Researcher: The target is a lysine-specific metallo-endopeptidase domain-containing protein from Enterobacterales: MAKTKWPKLPRFFVPLFHCANVYLCRSKEEWQQAEKALGVSLADVSMFNGACRHFFDDVTGENVYLIGVFDNSVSTLVHECAHATFYCCNDVGVTIDTGTANETYCYLLDRMFSAFLPYIKQD

The starting design is a 73-residue minibinder: HVASGREAVSSETFRAFQEDVLDEALAHEDDDEEDYIDQNGRRITPREYARQMAADRPALAAYLEQQLAARRQ

Modelled complex:
């Protein structure tokens, strides 16, 4: 049985809570390869500029967030990082409301976006 | 709809992907690649990245040590 190898992807380890690794796919090919390596059903991303999926180890509960930016767009990157940051807050029990939770969300989004921004080439 | 937002991956498959990540990092440890970033946005060596991934993961740490030992031969 052929086993699909995990592609080489930029990685961001979520600070503060250490609850997840986040991986950036910059092409639909990398995205499909990552999905195959995780043994999950393939999402149809043919018509999308970006994607975000949330996986976990069914025994340990360890999380992986997979984000895709397929149009080399900074706007798409921030959009998908926002999705992943919502996953993070949900996984660790941080409520996103008008209170102090807004600062946690903003910090995590800022760090994640800043980590991945150098890998996006905008021409 | 993914209302819960989380999709299960079998632990066996999850471990295999983690081993692939470590193998890739170690295969490039002598390169000038800067693709490995820590939790603070700092670039780190592939070996340090592998150690951080394996932290608090005894089975993955054992795998990492096995791979490091094999490469020293």
């Amino acid at each position: 049985m052929a086993k699909t190898k995990w592609p080489k992807l930029p990685r961001f380890f979520v600070p503060l809570f250490h609850c997840a690794n986040v991986y950036l796919c910059r092409s639909k090919e990398e995205w499909q390869q990552a999905e195959k390596a995780l043994g999950v059903s393939l999402a149809d991303v043919s018509m999308f500029n970006g994607a975000c999926r949330h996986f976990f180890d069914d025994v340990t509960g360890e999380n992986v967030y997979l984000i895709g930016v397929f149009d080399n767009s900074v706007s798409t990157l921030v959009h998908e990082c926002a999705h992943a940051t919502f996953y993070c807050c949900n996984d660790v029990g941080v409520t996103i409301d008008t209170g102090t939770a807004n600062e946690t969300y903003c910090y995590l989004l800022d760090r994640m976006f800043s980590a991945f921004l150098p890998y996006i080439k905008q021409d | 709809h993914v209302a819960s937002g989380r999709e299960a991956v079998s632990s066996e498959t999850f471990r295999a992907f983690q081993e692939d990540v470590l193998d890739e990092a170690l295969a490039h440890e002598d390169d000038d690649e800067e693709d490995y970033i820590d939790q603070n946005g700092r670039r780190i060596t592939p070996r340090e990245y592998a150690r951080q991934m394996a932290a608090d993961r005894p089975a993955l740490a054992a795998y990492l040590e096995q791979q490091l030992a094999a490469r020293r031969q």

Where do they meet?

Modeller: All structures and outcomes here are computed predictions, not assay measurements. The binder's strand, Glu7 to Val9, pairs with the target's strand around His54 to Phe56. The binder's first helix lays Phe14 and Phe17 on a patch including target Trp6, Leu38 and Val64, and a later loop reaches target Phe13 and Tyr119.

Researcher: Binder Asp20, in the first helix, touches target Lys5 and Trp6, hydrogen-bonding to the latter's backbone. True or false: Asp20 to Ala strengthens binding.

Modeller: True, predicted binding improves, making this the incumbent, the best design so far and the base for further mutations. Ala20 only grazes the target, but binder Glu19 and Asp23 gain salt bridges to target Lys3. The smaller side chain may let that lysine reach them.

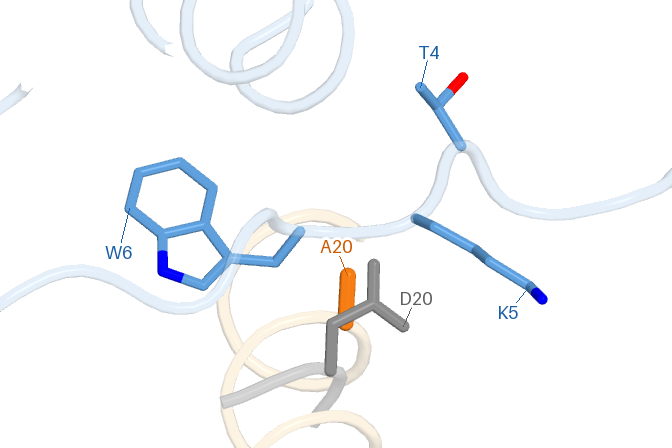
Asp20 to Ala, with the old side chain gray, the new one orange, and target Thr4, Lys5 and Trp6 blue. Throughout, dashed lines are the polar contacts of just the one model drawn; the text counts only contacts that most of the models share.

Researcher: Binder Gly5, in the opening loop, brushes target His54, and binder Asp23 pairs with target Lys3. Does Gly5 to Ser with Asp23 to Pro enhance affinity over the incumbent?

Modeller: No, predicted affinity is greatly diminished, and the binder cannot be placed reliably. Proline may disrupt the helix, though the two effects are not separated.

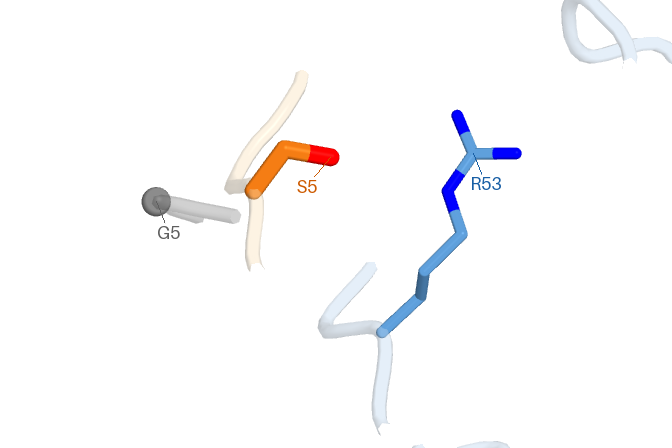
Gly5 to Ser, overlaid on the earlier design's pose, near target Arg53.

Researcher: Binder His1 contacts target Ala51 and Glu80, while binder Ala20 skims target Trp6. Suppose His1 to Tyr and Ala20 to Val were introduced. What would happen?

Modeller: Binding is predicted to weaken. Tyr1 shifts toward target Val45 and Phe48, and Val20 meets target Lys3, Lys5 and Trp6. Losing histidine's hydrogen bond to target Glu80 may outweigh the added packing, but either mutation could be responsible.

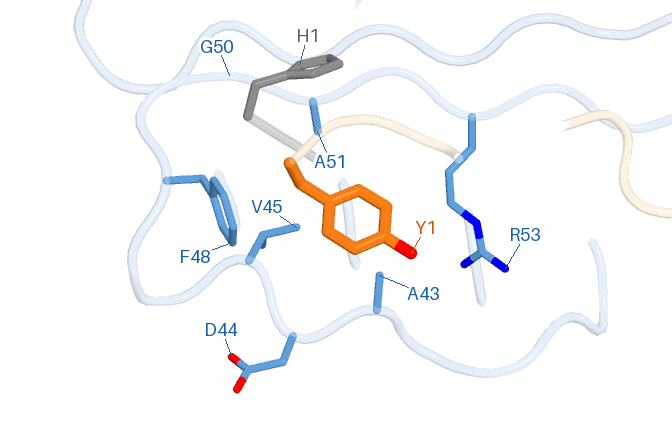
His1 to Tyr, with target Ala43, Val45, Phe48, Ala51 and Arg53.

Researcher: Binder Arg6, just before the strand, bonds with target Gly61, Asn63 and Asp91; Tyr63, in the binder's third helix, hydrogen-bonds to target Lys3. Tell me plainly whether Arg6 to Val with Tyr63 to Phe helps or harms.

Modeller: It harms predicted binding. Val6 still rests against target His54 and Phe56, but both positions lose their polar links, a plausible shared cause.

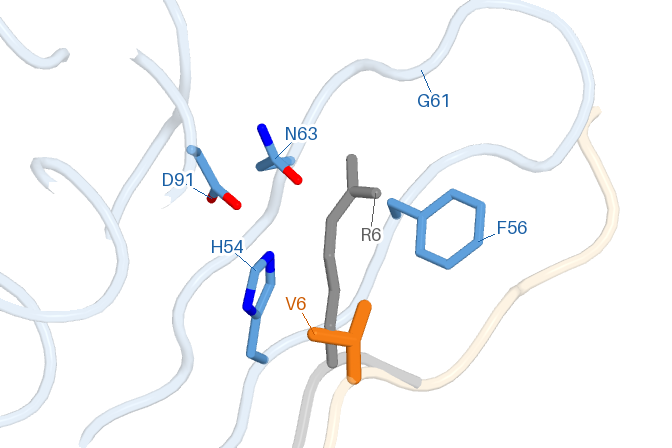
Arg6 to Val, with target His54, Phe56, Gly61, Asn63 and Asp91.

Researcher: The binder's helical Glu24 lies along target Trp6 to Lys8, and its loop residue Asp35 salt-bridges that lysine. Compared with the incumbent, does Glu24 to Gly with Asp35 to Glu improve binding?

Modeller: No, modelled binding declines. Gly24 makes no lasting contact, and Glu35 loses the salt bridge, bonding through its backbone to target Tyr119. Glycine may also loosen the helix.

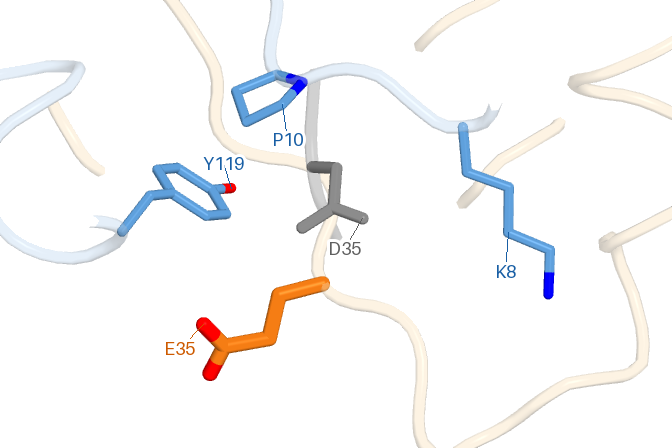
Asp35 to Glu, with target Lys8, Pro10 and Tyr119.

Researcher: Binder His28, in the first helix, leans on target Lys8. True or false: His28 to Asn strengthens binding.

Modeller: False; predicted binding is essentially unchanged, so the incumbent stays. Asn28 touches the same lysine, suggesting that this contact needs no ring.

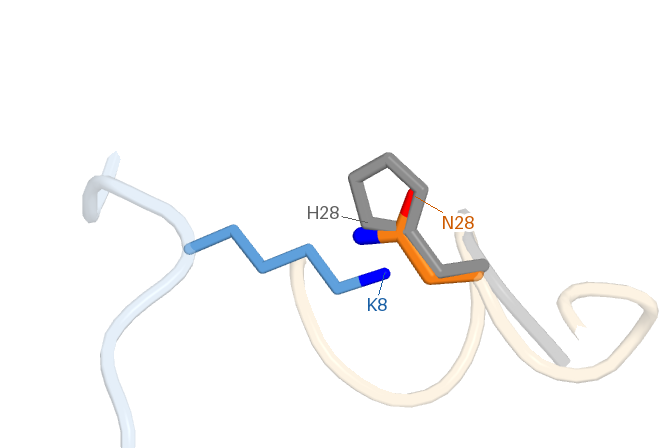
His28 to Asn, beside target Lys8.

Researcher: The binder's helical Thr13 grazes target Leu38 and Gly39, and its loop residue Arg57 salt-bridges target Glu62. Does Thr13 to Asp with Arg57 to Ala enhance affinity?

Modeller: No, computed affinity is comparable, and neither is kept. Asp13 stays peripheral and Ala57 loses the bridge, while binder Phe17 picks up target Tyr23. The bridge may be dispensable, or its loss offset.

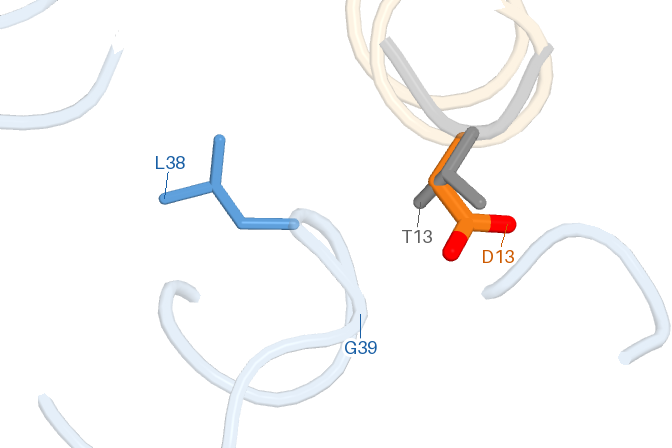
Thr13 to Asp, with target Leu38 and Gly39.

Researcher: In the binder's long loop, Asp35 contacts target Lys8 and Tyr119, and binder Asp38 brushes target Arg11 and Phe13. What would Asp35 to Met with Asp38 to Asn do?

Modeller: Binding is expected to improve, and both join the incumbent. Met35 lies against target Lys8, Pro10 and Tyr119, while Asn38 remains marginal. Nonpolar packing may suit this spot better than a salt bridge, though removing either negative charge could also contribute.

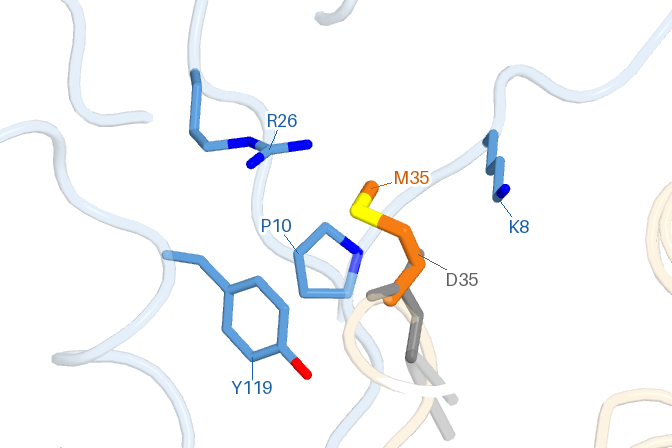
Asp35 to Met, with target Lys8, Pro10, Arg26 and Tyr119.

Researcher: Binder His28 touches target Lys8, and the backbone of binder loop residue Glu34 hydrogen-bonds to target Tyr119. Does His28 to Asn with Glu34 to Leu help or harm?

Modeller: It harms, by prediction. Asn28 now scarcely reaches the lysine, Leu34 has no stable contact, and binder Asp31 loses its bridge to target Lys8. Asn28 alone was neutral on an earlier incumbent, so suspicion falls on Leu34 or the combination.

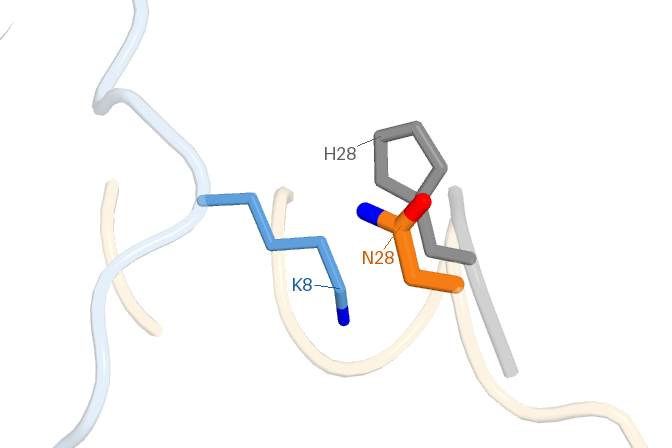
His28 to Asn, with target Lys8.

Researcher: Binder Phe14 sits among target Phe56, Asp57, Glu62 and Val64, and binder Glu34 bonds to target Tyr119. Does Phe14 to Ile with Glu34 to Leu improve on the incumbent?

Modeller: No, predicted binding declines sharply. Ile14 keeps only target Asp57 and Val64, and Leu34 loses the backbone bond. Isoleucine probably cannot cover the ring's footprint, although this step does not isolate it.

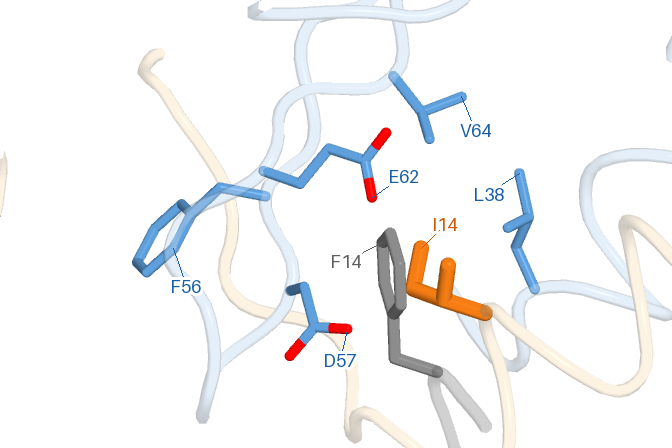
Phe14 to Ile, with target Leu38, Phe56, Asp57, Glu62 and Val64.

Researcher: Binder Glu34 has that same bond, and Gln39, further along the binder's loop, touches target Phe13, Pro15 and His18. True or false: Glu34 to Leu with Gln39 to Glu strengthens binding.

Modeller: True, modelled binding improves, and both are carried forward. Here Leu34 keeps the bond to target Tyr119, and Glu39 contacts target Phe13 and His18. Since Leu34 also appeared in two losing steps, Glu39 is the likelier contributor, perhaps because its charge suits the histidine.

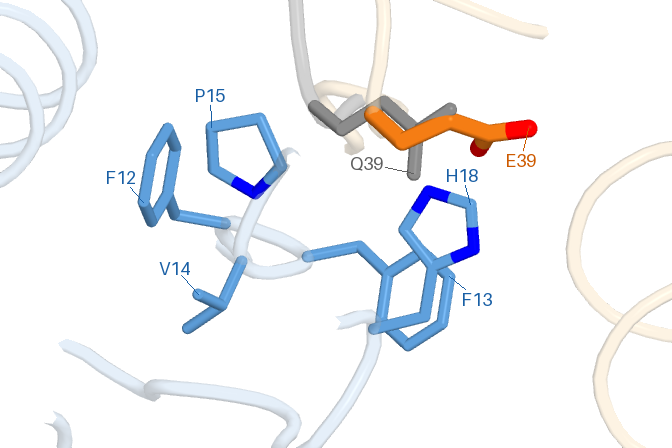
Gln39 to Glu, with target Phe13, Pro15 and His18.

Researcher: Binder Phe17 rests on target Trp6, Leu38 and Val64. Suppose Phe17 to Leu were introduced.

Modeller: Predicted binding would weaken greatly. Leu17 touches target Trp6, Ala37 and Leu38 but misses Val64. The larger aromatic ring appears necessary to span this hydrophobic patch.

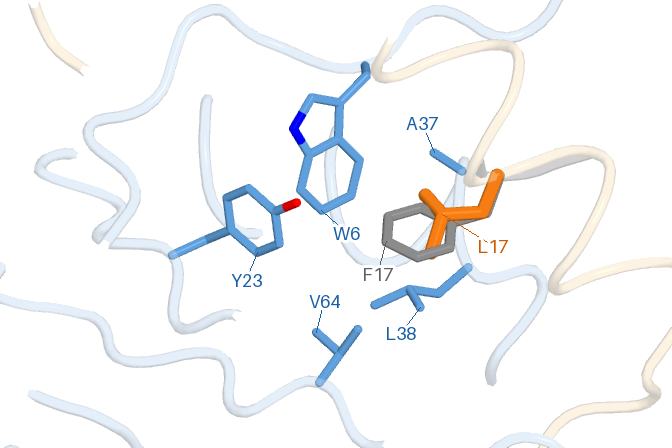
Phe17 to Leu, with target Trp6, Tyr23, Ala37, Leu38 and Val64.

Researcher: Binder Asp23 bridges to target Lys3, and Met53, in the binder's second helix, skims target Asn21 and Tyr23. Does Asp23 to Val with Met53 to Val help or harm?

Modeller: It harms computed binding. Neither valine holds a contact, and binder Glu19 also loses its bridge to target Lys3. Breaking up that charge cluster is the likely cost.

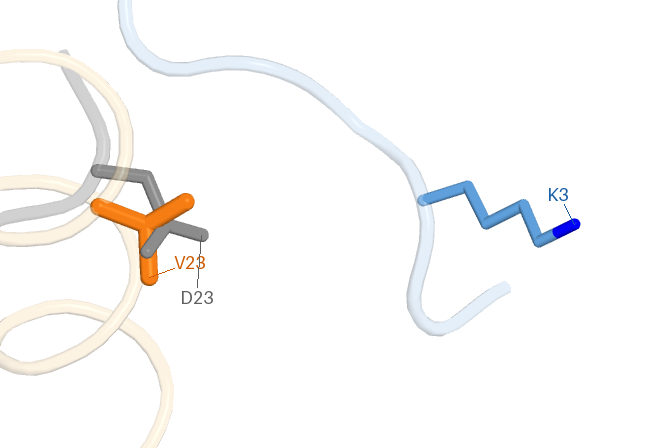
Asp23 to Val, beside target Lys3.

Researcher: Binder His1 now hydrogen-bonds to target Glu80 and His83, and binder Met35 covers target Lys8 to Pro10 and Tyr119. Compared with the incumbent, does His1 to Leu with Met35 to Tyr improve binding?

Modeller: No, predicted binding falls steeply. Tyr35 keeps methionine's partners, whereas Leu1 leaves those polar residues for target Ala43 and Phe48. That points toward the loss of histidine, though tyrosine's bulk may matter too.

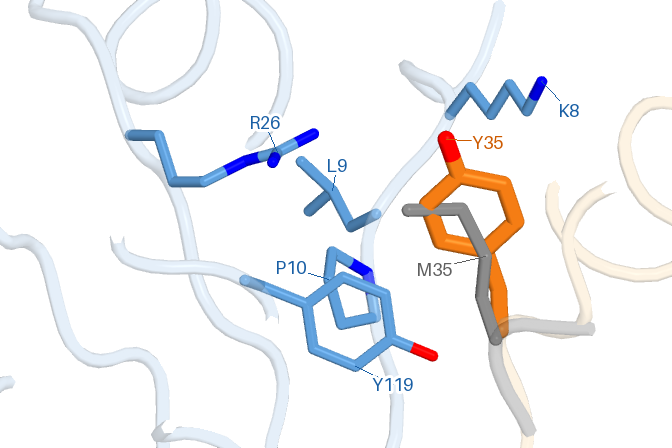
Met35 to Tyr, with target Lys8, Leu9, Pro10, Arg26 and Tyr119.

Researcher: Take binder Asp23 alone, with its bridge to target Lys3. True or false: Asp23 to Ser strengthens binding.

Modeller: False; predicted binding gets much weaker. Ser23 has no steady partner, and binder Glu19 again loses its bridge. This single mutation suggests that the acid holds target Lys3 in place for both, though serine's poor helix-forming tendency may add to the cost.

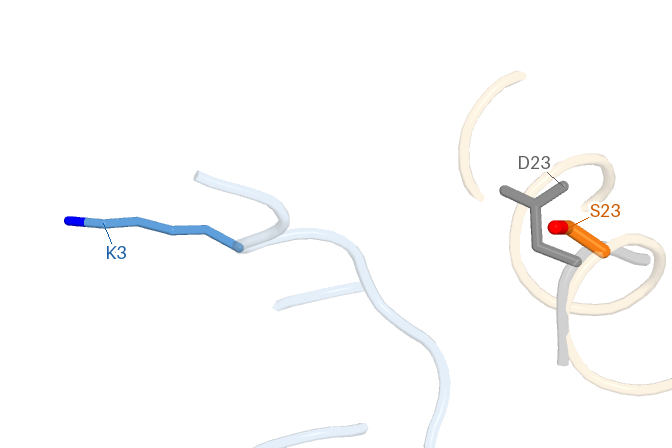
Asp23 to Ser, beside target Lys3.

Researcher: Binder Ser10, just after the strand, grazes target Asp58, and binder Glu39 touches target Phe13 and His18. Does Ser10 to Gln with Glu39 to Gln enhance affinity?

Modeller: No, modelled affinity is greatly diminished. Gln10 remains marginal, Gln39 touches only target Pro15, and binder Leu34 and Arg43 lose their hydrogen bonds to target Tyr119. This fits the idea that Glu39 helps seat the loop, without clearing Gln10.

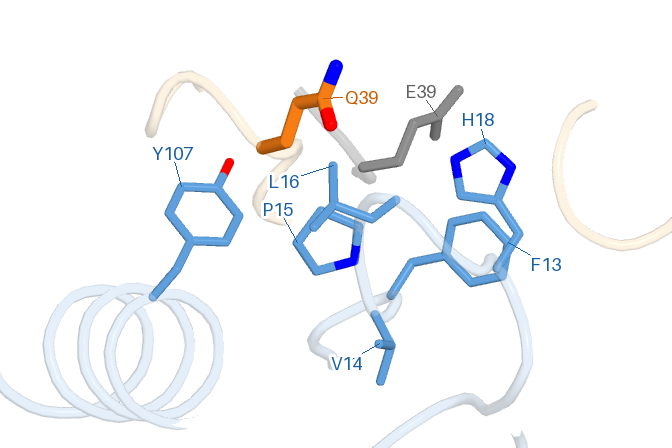
Glu39 to Gln, with target Phe13, Pro15 and His18.

Researcher: Binder His1 bonds to target Glu80 and His83, and binder Phe14 lies against target Phe56 and its neighbours. What would His1 to Lys with Phe14 to His do?

Modeller: Binding is expected to weaken severely. Lys1 merely brushes target Phe48. His14 gains a hydrogen bond to target Asp57 but loses target Phe56. Two anchors are probably compromised together, in unknown proportions.

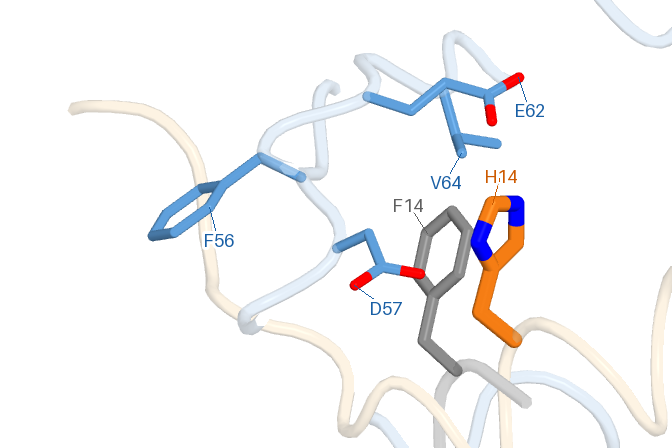
Phe14 to His, with target Phe56, Asp57, Glu62 and Val64.

Researcher: Val9, in the binder's strand, rests on target Phe55 and shares backbone bonds with target Phe56 and Asp58. Plainly, does Val9 to His help or harm?

Modeller: It harms predicted binding greatly. His9 keeps those contacts and adds a bond to the backbone of target Leu38, but binder Arg6 and Ser11 lose hydrogen bonds. The larger, more polar ring may unsettle its neighbours.

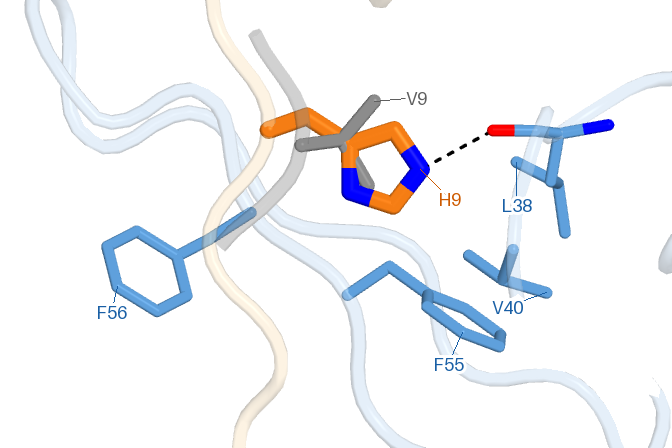
Val9 to His, with target Leu38, Val40, Phe55 and Phe56.

Researcher: Binder Phe17 spans target Trp6, Leu38 and Val64, and binder Glu24 lines target Trp6 to Lys8. Does Phe17 to Leu with Glu24 to Trp improve on the incumbent?

Modeller: No, computed binding declines sharply. Leu17 retains only target Trp6, Trp24 finds no new partners, and binder Asp23 loses its salt bridge. Leu17 was very costly alone, and tryptophan apparently cannot compensate.

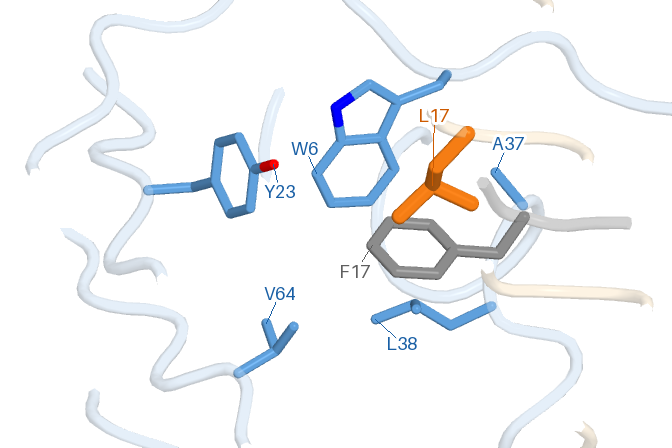
Phe17 to Leu, among target Trp6, Tyr23, Ala37, Leu38 and Val64.

Researcher: Which design comes out best overall?

Modeller: The one carrying Asp20 to Ala, Glu34 to Leu, Asp35 to Met, Asp38 to Asn and Gln39 to Glu, predicted to bind far better than the start: HVASGREAVSSETFRAFQEAVLDEALAHEDDDELMYINENGRRITPREYARQMAADRPALAAYLEQQLAARRQ

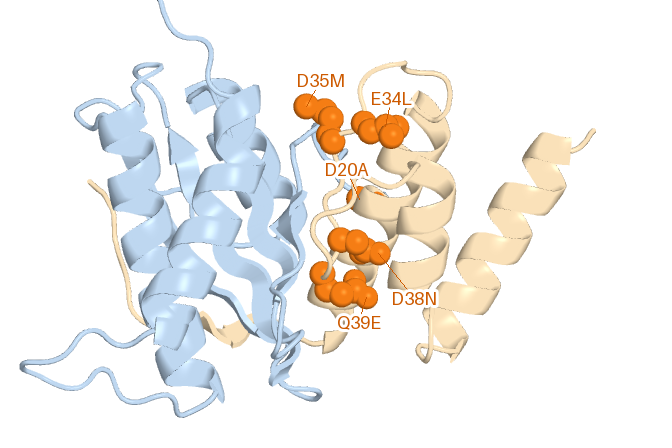
The whole final complex, with the target pale blue, the binder pale orange, and side chains that differ from the start as orange spheres.

Researcher: What does this target want from a binder?

Modeller: The predictions most clearly favor three binder residues, each tested alone: compact Val9 against target Phe55, aromatic Phe17 across target Trp6, Leu38 and Val64, and acidic Asp23 facing target Lys3. They also prefer small alanine to aspartate at binder position 20.

Paired mutations give less certain support to binder Phe14 against target Phe56, binder His1 bonding to target Glu80 and His83, and binder Arg6 reaching target Asp91. In the binder's long loop, they favor flexible, nonpolar Met35 beside target Pro10 and Tyr119, and an acid at position 39 near target His18. Binder positions 13, 28 and 57 look more tolerant.

The predictions argue against replacing either interface phenylalanine with something smaller, removing the charge at binder position 23, or putting proline or glycine into the first helix. They also discourage adding a contact at the expense of existing ones, as when histidine at binder position 9 gains a hydrogen bond while its neighbours lose theirs.